Side-chain substitutions in a nanobody directed at a halobacterial RidA family protein

A single tyrosine stands out among the glutamates and aspartates of the site considered here, a largely acidic surface of helices and a loop on a RidA family protein from Halobacteria. The binder is a nanobody (VHH). Every structure and binding effect described below is computed rather than measured.

Target sequence: MSERITVSSGSTFEEQFGYSRAVRKGNVVKVSGTAALRDGEVVAPGDPYEQTKYILEVIEDALHEADASIDDVVQSRVYVTDFSDWEEIGRAHREVFGDVKPANTMVEISGLPKEELLLEIEVEAVVA

Starting nanobody sequence: QVQLQESGGGLVQAGDSLRLSCAASGRTDELRAVGWFRQAPGKEREFVAGISLRLGLTHYADFVKGRFTISRDNVKNTVYLQMNSLKPEDTAVYYCAAAEKPPRYYSEDEYDYWGQGTQVTVSS

Co-folded model of the target and the binder:
């Protein structure tokens, strides 16, 4: 039987709505949609490049807690509020994933919980 | 369990460059980030630049304005701060600091280990 590992962010919403920062089941890890939000405040408002870098640091920490790494990522999904930010987001994404080259989706959405949040990223990893 | 040793400080003239080094020893495998802070006389210590050790992502205080670059030599277990176009207001003691968890605010209390500091003096 594959072990199940859950990673918590400590958010009261996790308990209230029944979700985790990340879940590993066997060799598969899923990291929940992550935005540039730090203790209720938006990180780097107006700066998609800096927000993406922050998001990827949080995602890496979650992967690490699930005994996985960036090298294990096979899918990244990027949800943006304004598609014109794609070049700046892509620049940060390439700095982390340039050698890993996961499958990618980028789509525009109508909004995130706070106006200054420019994007959210989720990832799937498969550990060999 | 981790020791940090800064070097490279000194007296220079405005417009000059310096490269600070921070050599880490001990149980460095547990470290997640390294940063540089500075403290001018009569002022509080402030964040200058940081580098994450797993992703290699860098972060800079606004006052840096592209003049400083943080980097790491993985083989030597050393972090560098290249300081270009130095100004008299850059005069301070520069501290290397290391964290076992990724810093979120780049505040002093997020860093677990500190060096002794190295003096940088920039004359006009």
């Amino acid at each position: 039987m594959s072990e199940r590992i859950t990673v918590s962010s400590g958010s009261t919403f996790e308990e209230q709505f029944g979700y985790s920062r990340a879940v590993r089941k066997g060799n598969v890890v899923k990291v929940s949609g992550t935005a540039a939000l730090r203790d209720g405040e938006v990180v780097a408002p107006g700066d998609p490049y800096e927000q993406t870098k922050y998001i990827l640091e949080v995602i890496e920490d979650a992967l690490h807690e699930a005994d996985a790494s960036i090298d294990d990522v096979v899918q990244s999904r990027v949800y943006v509020t304004d598609f014109s930010d794609w070049e700046e987001i892509g620049r940060a994404h390439r700095e982390v994933f340039g050698d890993v080259k996961p499958a990618n989706t980028m789509v525009e959405i109508s909004g995130l919980p706070k106006e200054e949040l420019l994007l959210e990223i989720e990832v799937e990893a498969v550990v060999a | 369990q981790v020791q940090l040793q800064e070097s490279g400080g000194g007296l220079v003239q405005a417009g000059d460059s310096l490269r600070l080094s921070c050599a880490a020893s001990g149980r460095t495998d547990e470290l997640r980030a390294v940063g540089w802070f500075r403290q001018a006389p009569g002022k509080e210590r402030e964040f200058v630049a940081g580098i994450s050790l797993r992703l290699g992502l860098t972060h800079y205080a606004d006052f840096v304005k592209g003049r400083f670059t943080i980097s790491r030599d993985n083989v030597k277990n050393t972090v560098y701060l290249q300081m270009n176009s130095l100004k008299p207001e850059d005069t301070a003691v520069y501290y290397c600091a290391a964290a076992e968890k990724p810093p979120r605010y780049y505040s002093e209390d997020e860093y677990d280990y500190w060096g002794q500091g190295t003096q940088v003096t920039v004359s006009s």

Numbering is sequential along each chain and follows no antibody scheme. In the starting model, the nanobody's CDR1 and CDR2 loops meet the target helix bearing Lys53, Tyr54, Glu57, Glu60, Asp61 and His64, while CDR3 reaches the target loop at Arg38 and Asp39. Each candidate adds one mutation to the parent sequence, meaning the best design so far, and is compared with it.

Candidate 1 has tyrosine in place of Ser52, a CDR2 residue that hydrogen-bonds to target Glu57. Its predicted grip on the target is far looser than before. The model yields no reliable placement for the variant. Possibly the interface, as this parent sequence arranges it, cannot accommodate the ring, and serine stays.

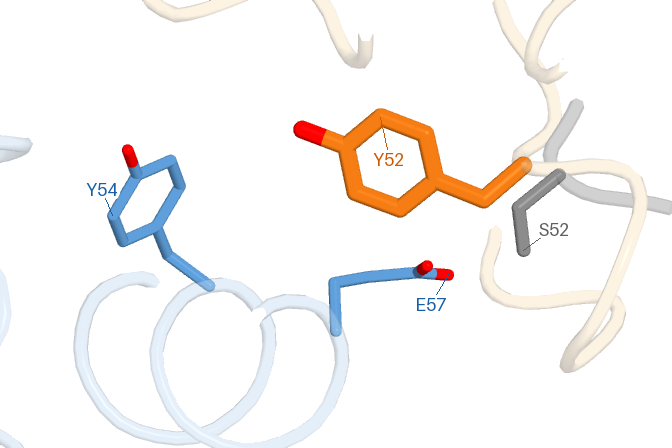
Tyrosine (orange) in place of nanobody Ser52 (gray), with target Tyr54 and Glu57 (blue). These views use one predicted model apiece and draw its polar contacts as dashes; the text follows the consensus of the predictions, so the two can differ.

Candidate 2 has asparagine in place of Arg54 in CDR2. The arginine lies against target Glu60 and His64, forming a salt bridge with the first and a hydrogen bond with the second. Predicted affinity is greatly reduced. No dependable complex emerges, but a short, neutral amide plausibly lacks both the reach and the charge to pair with the glutamate.

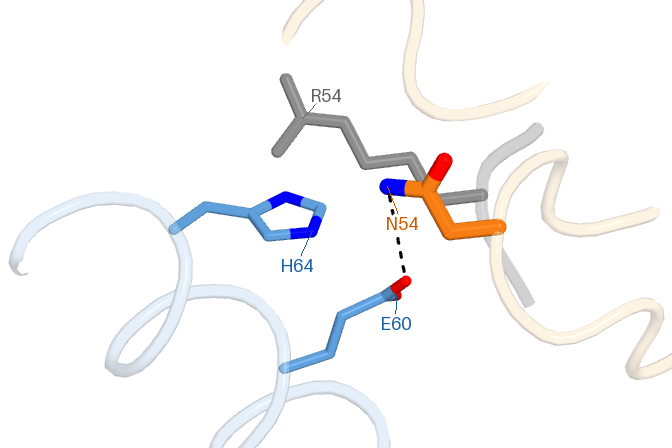
Asparagine in place of nanobody Arg54, with target Glu60 and His64.

Candidate 3 carries phenylalanine in place of Leu57, a CDR2 residue resting against target Lys53, Glu57 and Val96. The nanobody is now expected to bind less readily. Its position on the target is uncertain, so one can only infer that a rigid ring fits here less well than the smaller, branched leucine.

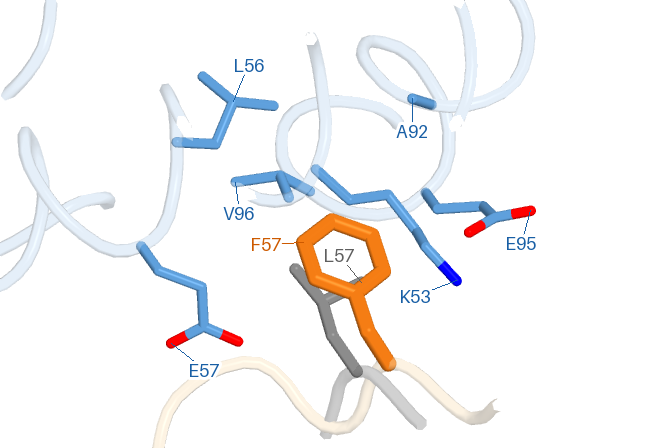
Phenylalanine in place of nanobody Leu57, with target residues including Lys53, Glu57 and Val96.

Candidate 4 puts leucine in place of Arg54, the partner of target Glu60 and His64. The computed verdict is strongly detrimental, and no trustworthy binding geometry is found. Leucine offers hydrocarbon surface but no charge or side-chain hydrogen bonds, which suggests that nonpolar packing alone is insufficient here.

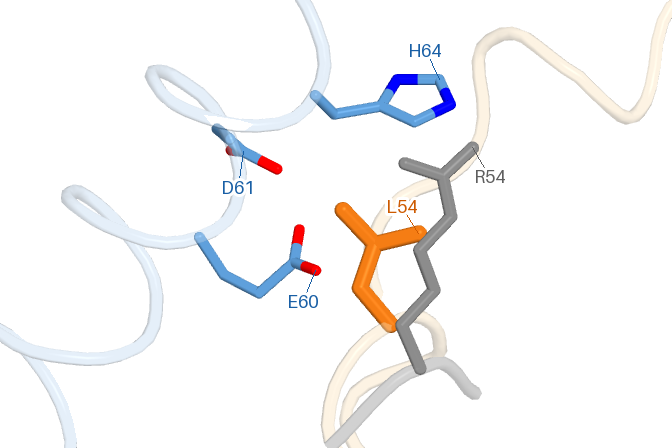
Leucine in place of nanobody Arg54, with target Glu60, Asp61 and His64.

Candidate 5 has tyrosine in place of the same Arg54, with its salt bridge to target Glu60. In the parent sequence, this mutation shifts predicted binding very unfavorably. The new contacts cannot be assigned with confidence. Tyrosine could in principle stack with a histidine and donate a hydrogen bond, so the missing positive charge is a likely cause.

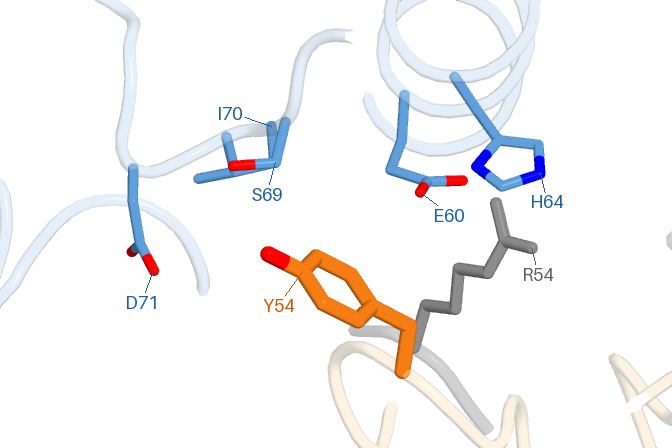
Tyrosine in place of nanobody Arg54, overlaid on the parent pose, with target residues including Glu60, His64 and Ile70.

Candidate 6 carries valine in place of Ser107, a CDR3 residue with no persistent contact to the target. Its modelled grip is far tighter than before, and it becomes the parent sequence. Valine makes no lasting contact either, and the differences lie elsewhere. Nanobody Arg54 gains a salt bridge to target Asp61, against which nanobody Arg32 now also packs. Nanobody Ser52 trades its hydrogen bond to target Glu57 for packing, while nanobody Leu57 leaves that glutamate and Arg54 loses its hydrogen bond to target His64. The β-branched valine may favor a different CDR3 conformation, although the contacts do not establish a mechanism.

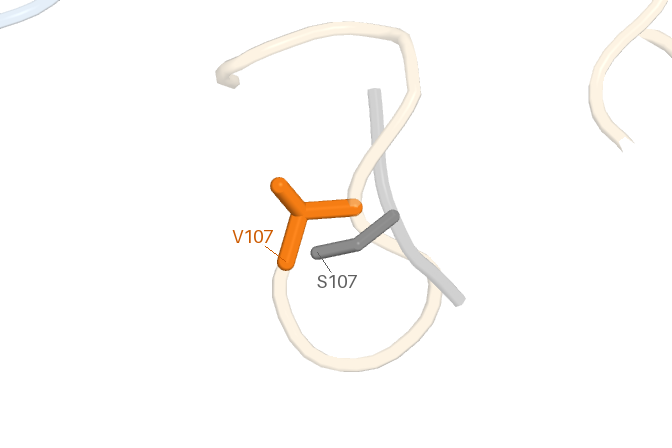
Valine in place of nanobody Ser107, with the earlier binder overlaid on the variant's pose and no target residue near enough to draw.

Candidate 7 puts asparagine in place of Arg54, which in the Val107 background pairs with both target Glu60 and Asp61 and lies against His64. Affinity is predicted to fall steeply. The variant finds no convincing position, consistent with the removal of a cation that serves two carboxylates.

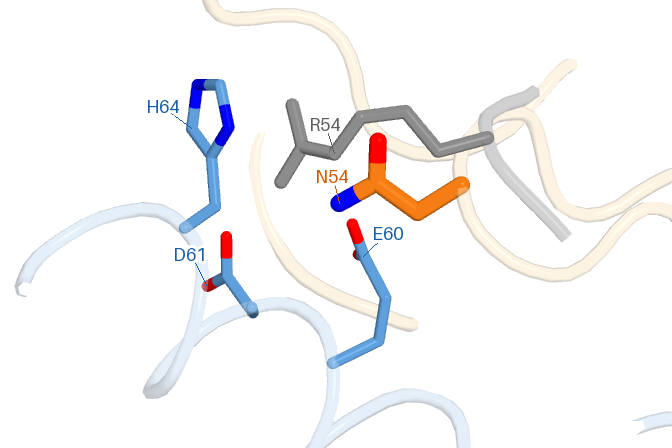
Asparagine in place of nanobody Arg54, overlaid on the parent pose, with target Glu60, Asp61 and His64.

Candidate 8 has alanine in place of Pro103, a CDR3 residue that only grazes target Arg38 and Tyr54. The nanobody is predicted to bind less readily. Alanine brushes target Arg38 and Glu57, and packing is lost between nanobody Arg32 and target Asp61 and between nanobody Glu110 and target Arg38. Proline restricts the backbone, so its contribution probably lies in shaping the loop.

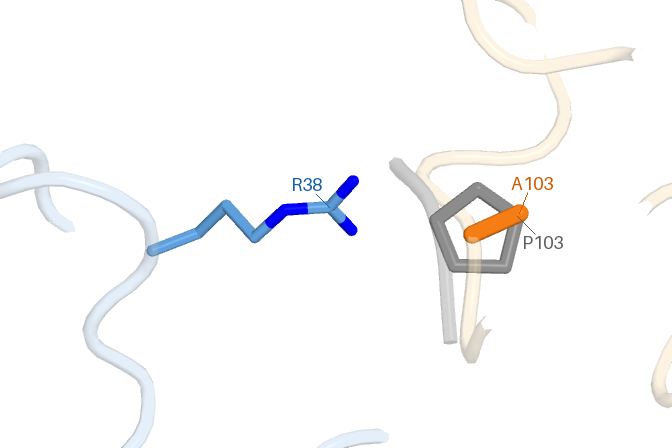
Alanine in place of nanobody Pro103, with target Arg38.

Candidate 9 introduces tryptophan in place of Leu57, which now sits against target Lys53 and Val96. The prediction is that this is highly detrimental. Tryptophan keeps both contacts, reaches target Leu56 and hydrogen-bonds to target Glu95, and nanobody Ser52 and Arg54 recover their original hydrogen bonds. However, nanobody Leu55 leaves target Val96, and nanobody Thr58 and His59 lose hydrogen bonds to target Lys53 and Glu50, respectively. The indole appears to make its contacts at the expense of its neighbors.

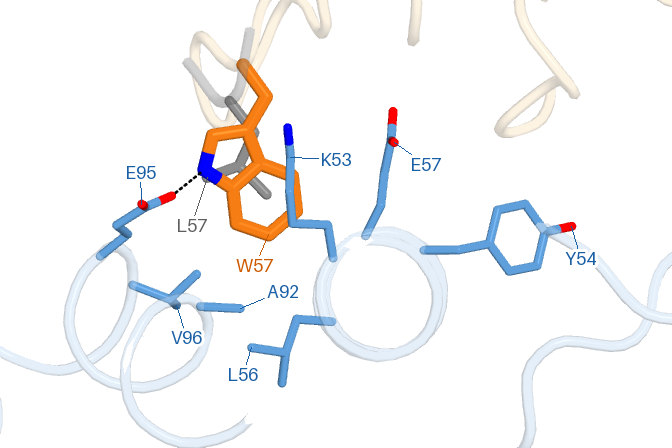
Tryptophan in place of nanobody Leu57, with target residues including Lys53, Leu56, Glu95 and Val96.

Candidate 10 has tyrosine in place of Arg54, this time where the arginine bridges target Glu60 and Asp61. The mutation produces a large unfavorable shift in computed binding. The nanobody docks differently, with the new residue against target Tyr54 and Glu57 and making a backbone hydrogen bond to target Arg38. This relocation suggests that arginine helps hold CDR2 in register along the acidic helix.

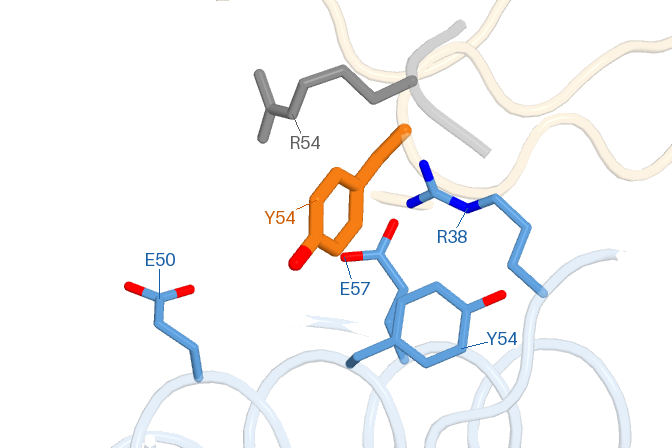
Tyrosine in place of nanobody Arg54, with the earlier binder overlaid on the variant's pose beside target Arg38, Glu50, Tyr54 and Glu57.

Candidate 11 carries phenylalanine in place of Pro103, which is in marginal contact with target Arg38 and Tyr54. Its expected grip is much looser than before, and the model settles on no credible arrangement. As with alanine, the backbone constraint is gone, and the added bulk may account for the larger penalty.

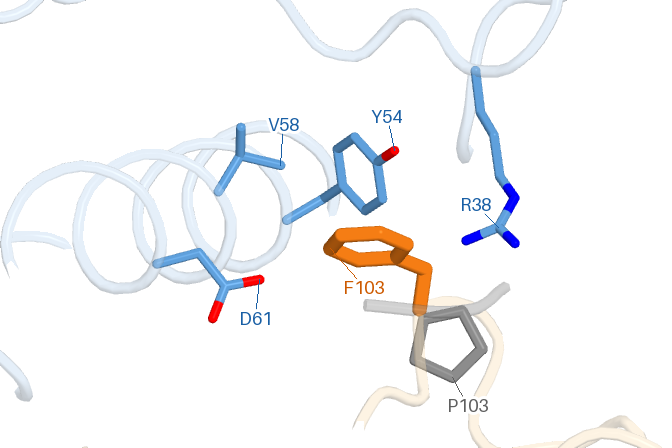
Phenylalanine in place of nanobody Pro103, with target Arg38, Tyr54, Val58 and Asp61.

Candidate 12 has tyrosine in place of Ser52, which in the current parent sequence touches target Glu57 without a hydrogen bond. Predicted affinity is greatly improved, and the parent sequence now carries both Tyr52 and Val107. The ring lies against target Tyr54 and Glu57. Nanobody Leu53 and Arg54 gain backbone hydrogen bonds to that glutamate, and Arg54 also packs against it. In exchange, Arg54 loses its salt bridge to target Glu60, nanobody His59 its hydrogen bond to target Glu57, and nanobody Pro102 its contact with target Val58.

The ring probably covers helix surface that serine cannot reach. The same mutation is strongly unfavorable in candidate 1, and the two variants differ only at position 107, so the valine seems to set up an interface with room for tyrosine.

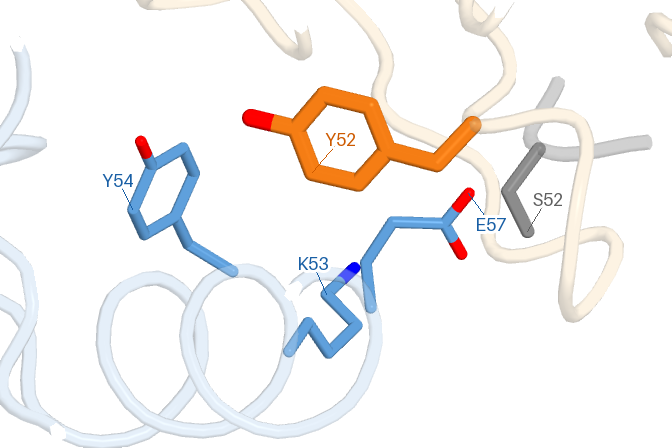
Tyrosine in place of nanobody Ser52, with target Lys53, Tyr54 and Glu57.

Candidate 13 puts isoleucine in place of Arg32, the CDR1 residue that rests on target Asp61 and forms a salt bridge with it. In the model, the nanobody now binds less readily. Isoleucine scarcely reaches the aspartate. Nanobody Tyr52 leaves target Tyr54 and hydrogen-bonds to target Glu60 and the Glu57 backbone, while nanobody Leu53 and Arg54 lose their backbone bonds to Glu57. The charge pair therefore seems to help position CDR2 as well.

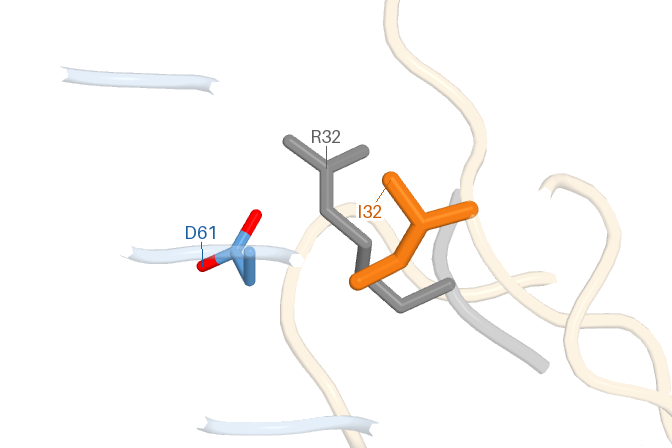
Isoleucine in place of nanobody Arg32, with target Asp61.

Candidate 14 has aspartate in place of Tyr105, a CDR3 residue that starts out beside target Arg38 and Asp39 but now lies against Glu50. The mutation is computed to be severely detrimental. Aspartate holds no stable contact, nanobody Tyr106 lets go of target Ala44, and nanobody Pro102 leaves target Glu57. New packing elsewhere, against target Lys53 and Arg38, does not compensate. Loss of the ring and repulsion from the glutamate are both plausible causes.

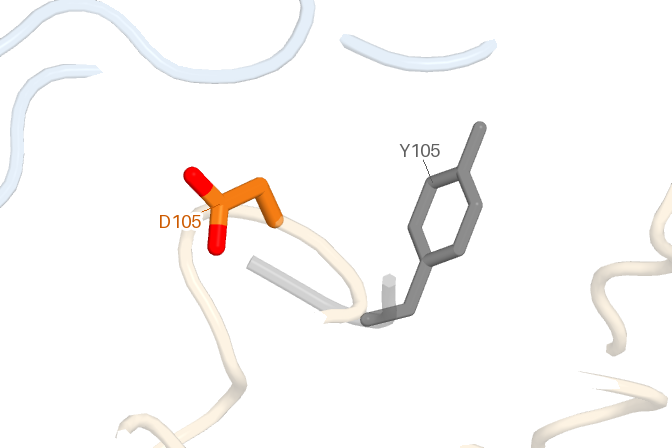
Aspartate in place of nanobody Tyr105, with the earlier binder overlaid on the variant's pose and no target residue near enough to draw.

Candidate 15 places tryptophan in the Tyr52 background, in place of Leu57, which still touches target Lys53 and Val96. Predicted binding shifts very unfavorably. The indole contacts target Lys53, Glu57, Glu95 and Val96 and hydrogen-bonds to the Lys53 backbone, and CDR1 and CDR3 gain polar contacts. Yet nanobody Leu55 loses target Ile70 and Val96, and nanobody Thr58 again loses its backbone bond to target Lys53. The recurring losses suggest that a large ring here unseats the adjoining part of CDR2.

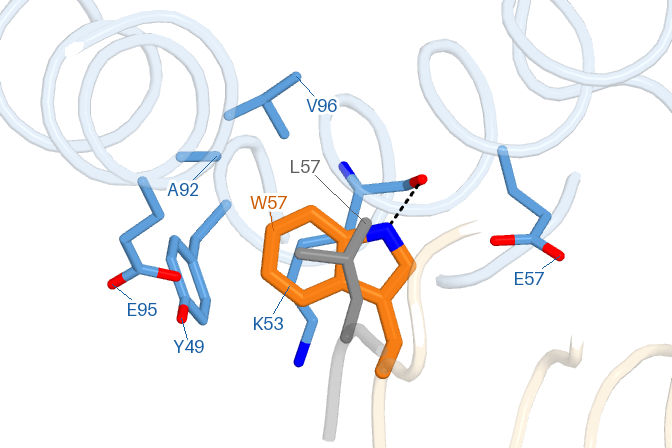
Tryptophan in place of nanobody Leu57, with target residues including Lys53, Glu57, Glu95 and Val96.

Candidate 16 carries tryptophan in place of Tyr52, whose ring meets target Tyr54 and Glu57. Its predicted grip is looser than before. Tryptophan retains both partners and adds target Lys53, and nanobody Pro102 gains a backbone hydrogen bond to target Tyr54. Nanobody His59, however, loses its packing against the lysine, so the larger ring may be competing with it for space.

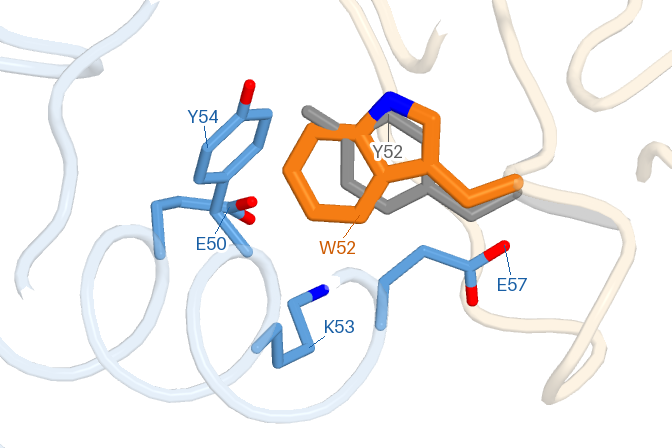
Tryptophan in place of nanobody Tyr52, with target Glu50, Lys53, Tyr54 and Glu57.

Candidate 17 has leucine in place of Tyr106, a CDR3 residue that lies on target Ala44 and hydrogen-bonds to its backbone. Modelled affinity is reduced. Leucine makes no consistent contact, and nanobody His59 again parts from target Lys53. Reaching this target loop probably takes the length and hydroxyl group of tyrosine.

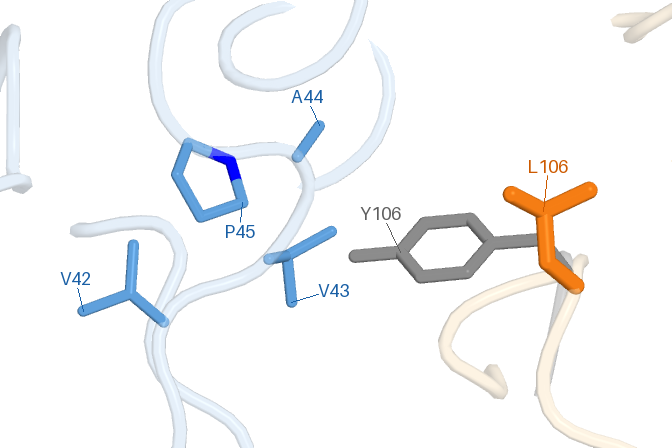
Leucine in place of nanobody Tyr106, with target Val42, Val43, Ala44 and Pro45.

Candidate 18 puts glutamate in place of Leu55, a CDR2 residue nestled among target Leu56, Glu60, Ile70 and Val96, with a backbone hydrogen bond to target Glu57. The nanobody is expected to bind far less readily. No reliable complex is obtained, but a carboxylate would presumably be costly to bury in a mostly nonpolar patch bordered by glutamates.

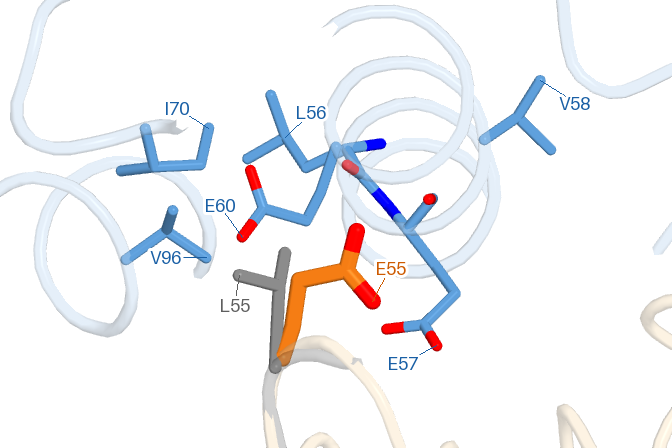
Glutamate in place of nanobody Leu55, overlaid on the parent pose, with target residues including Leu56, Glu60, Ile70 and Val96.

The best design overall is candidate 12, with tyrosine in place of Ser52 and valine in place of Ser107. It is predicted to bind far better than the starting nanobody, and its interface is modelled with confidence.

Final nanobody sequence: QVQLQESGGGLVQAGDSLRLSCAASGRTDELRAVGWFRQAPGKEREFVAGIYLRLGLTHYADFVKGRFTISRDNVKNTVYLQMNSLKPEDTAVYYCAAAEKPPRYYVEDEYDYWGQGTQVTVSS

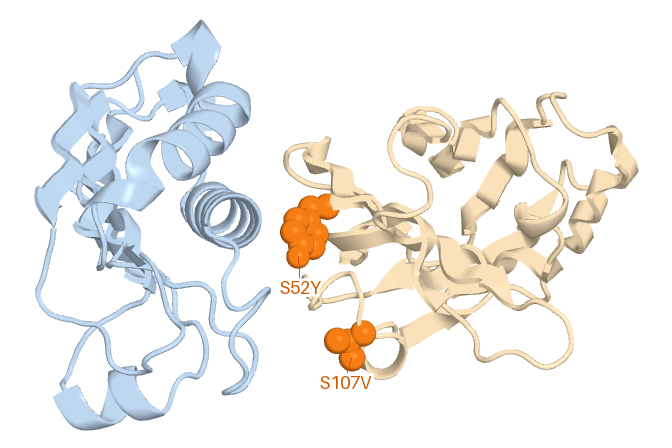
The final complex, with the target in pale blue, the nanobody in pale orange, and nanobody Tyr52 and Val107 as orange spheres.

The predictions favor a binder that meets the acidic helix with long, positive side chains and closely fitted packing. Nanobody Arg32 and Arg54 both pair with target Asp61, and every replacement tried for Arg54 carries a large predicted penalty. The backbone of nanobody residues 53 to 55 hydrogen-bonds to target Glu57, while leucines at nanobody positions 55 and 57 cover the nonpolar patch around target Val96. At nanobody position 52, tyrosine is preferred to serine or tryptophan, provided Val107 is present.

In CDR3, the predictions favor tyrosines at positions 105 and 106, facing target Glu50 and Ala44, together with Pro103 and Val107, which probably act through loop shape. Nanobody Lys101, Arg104 and Glu110 complement the charges of target Asp39, Glu41 and Arg38, respectively, although no candidate tests them. The changes to avoid in the nanobody, by these predictions, are neutral residues at 32 or 54, acidic residues at 55 or 105, replacement of Pro103, and aromatic rings at 57, even when they make more contacts of their own.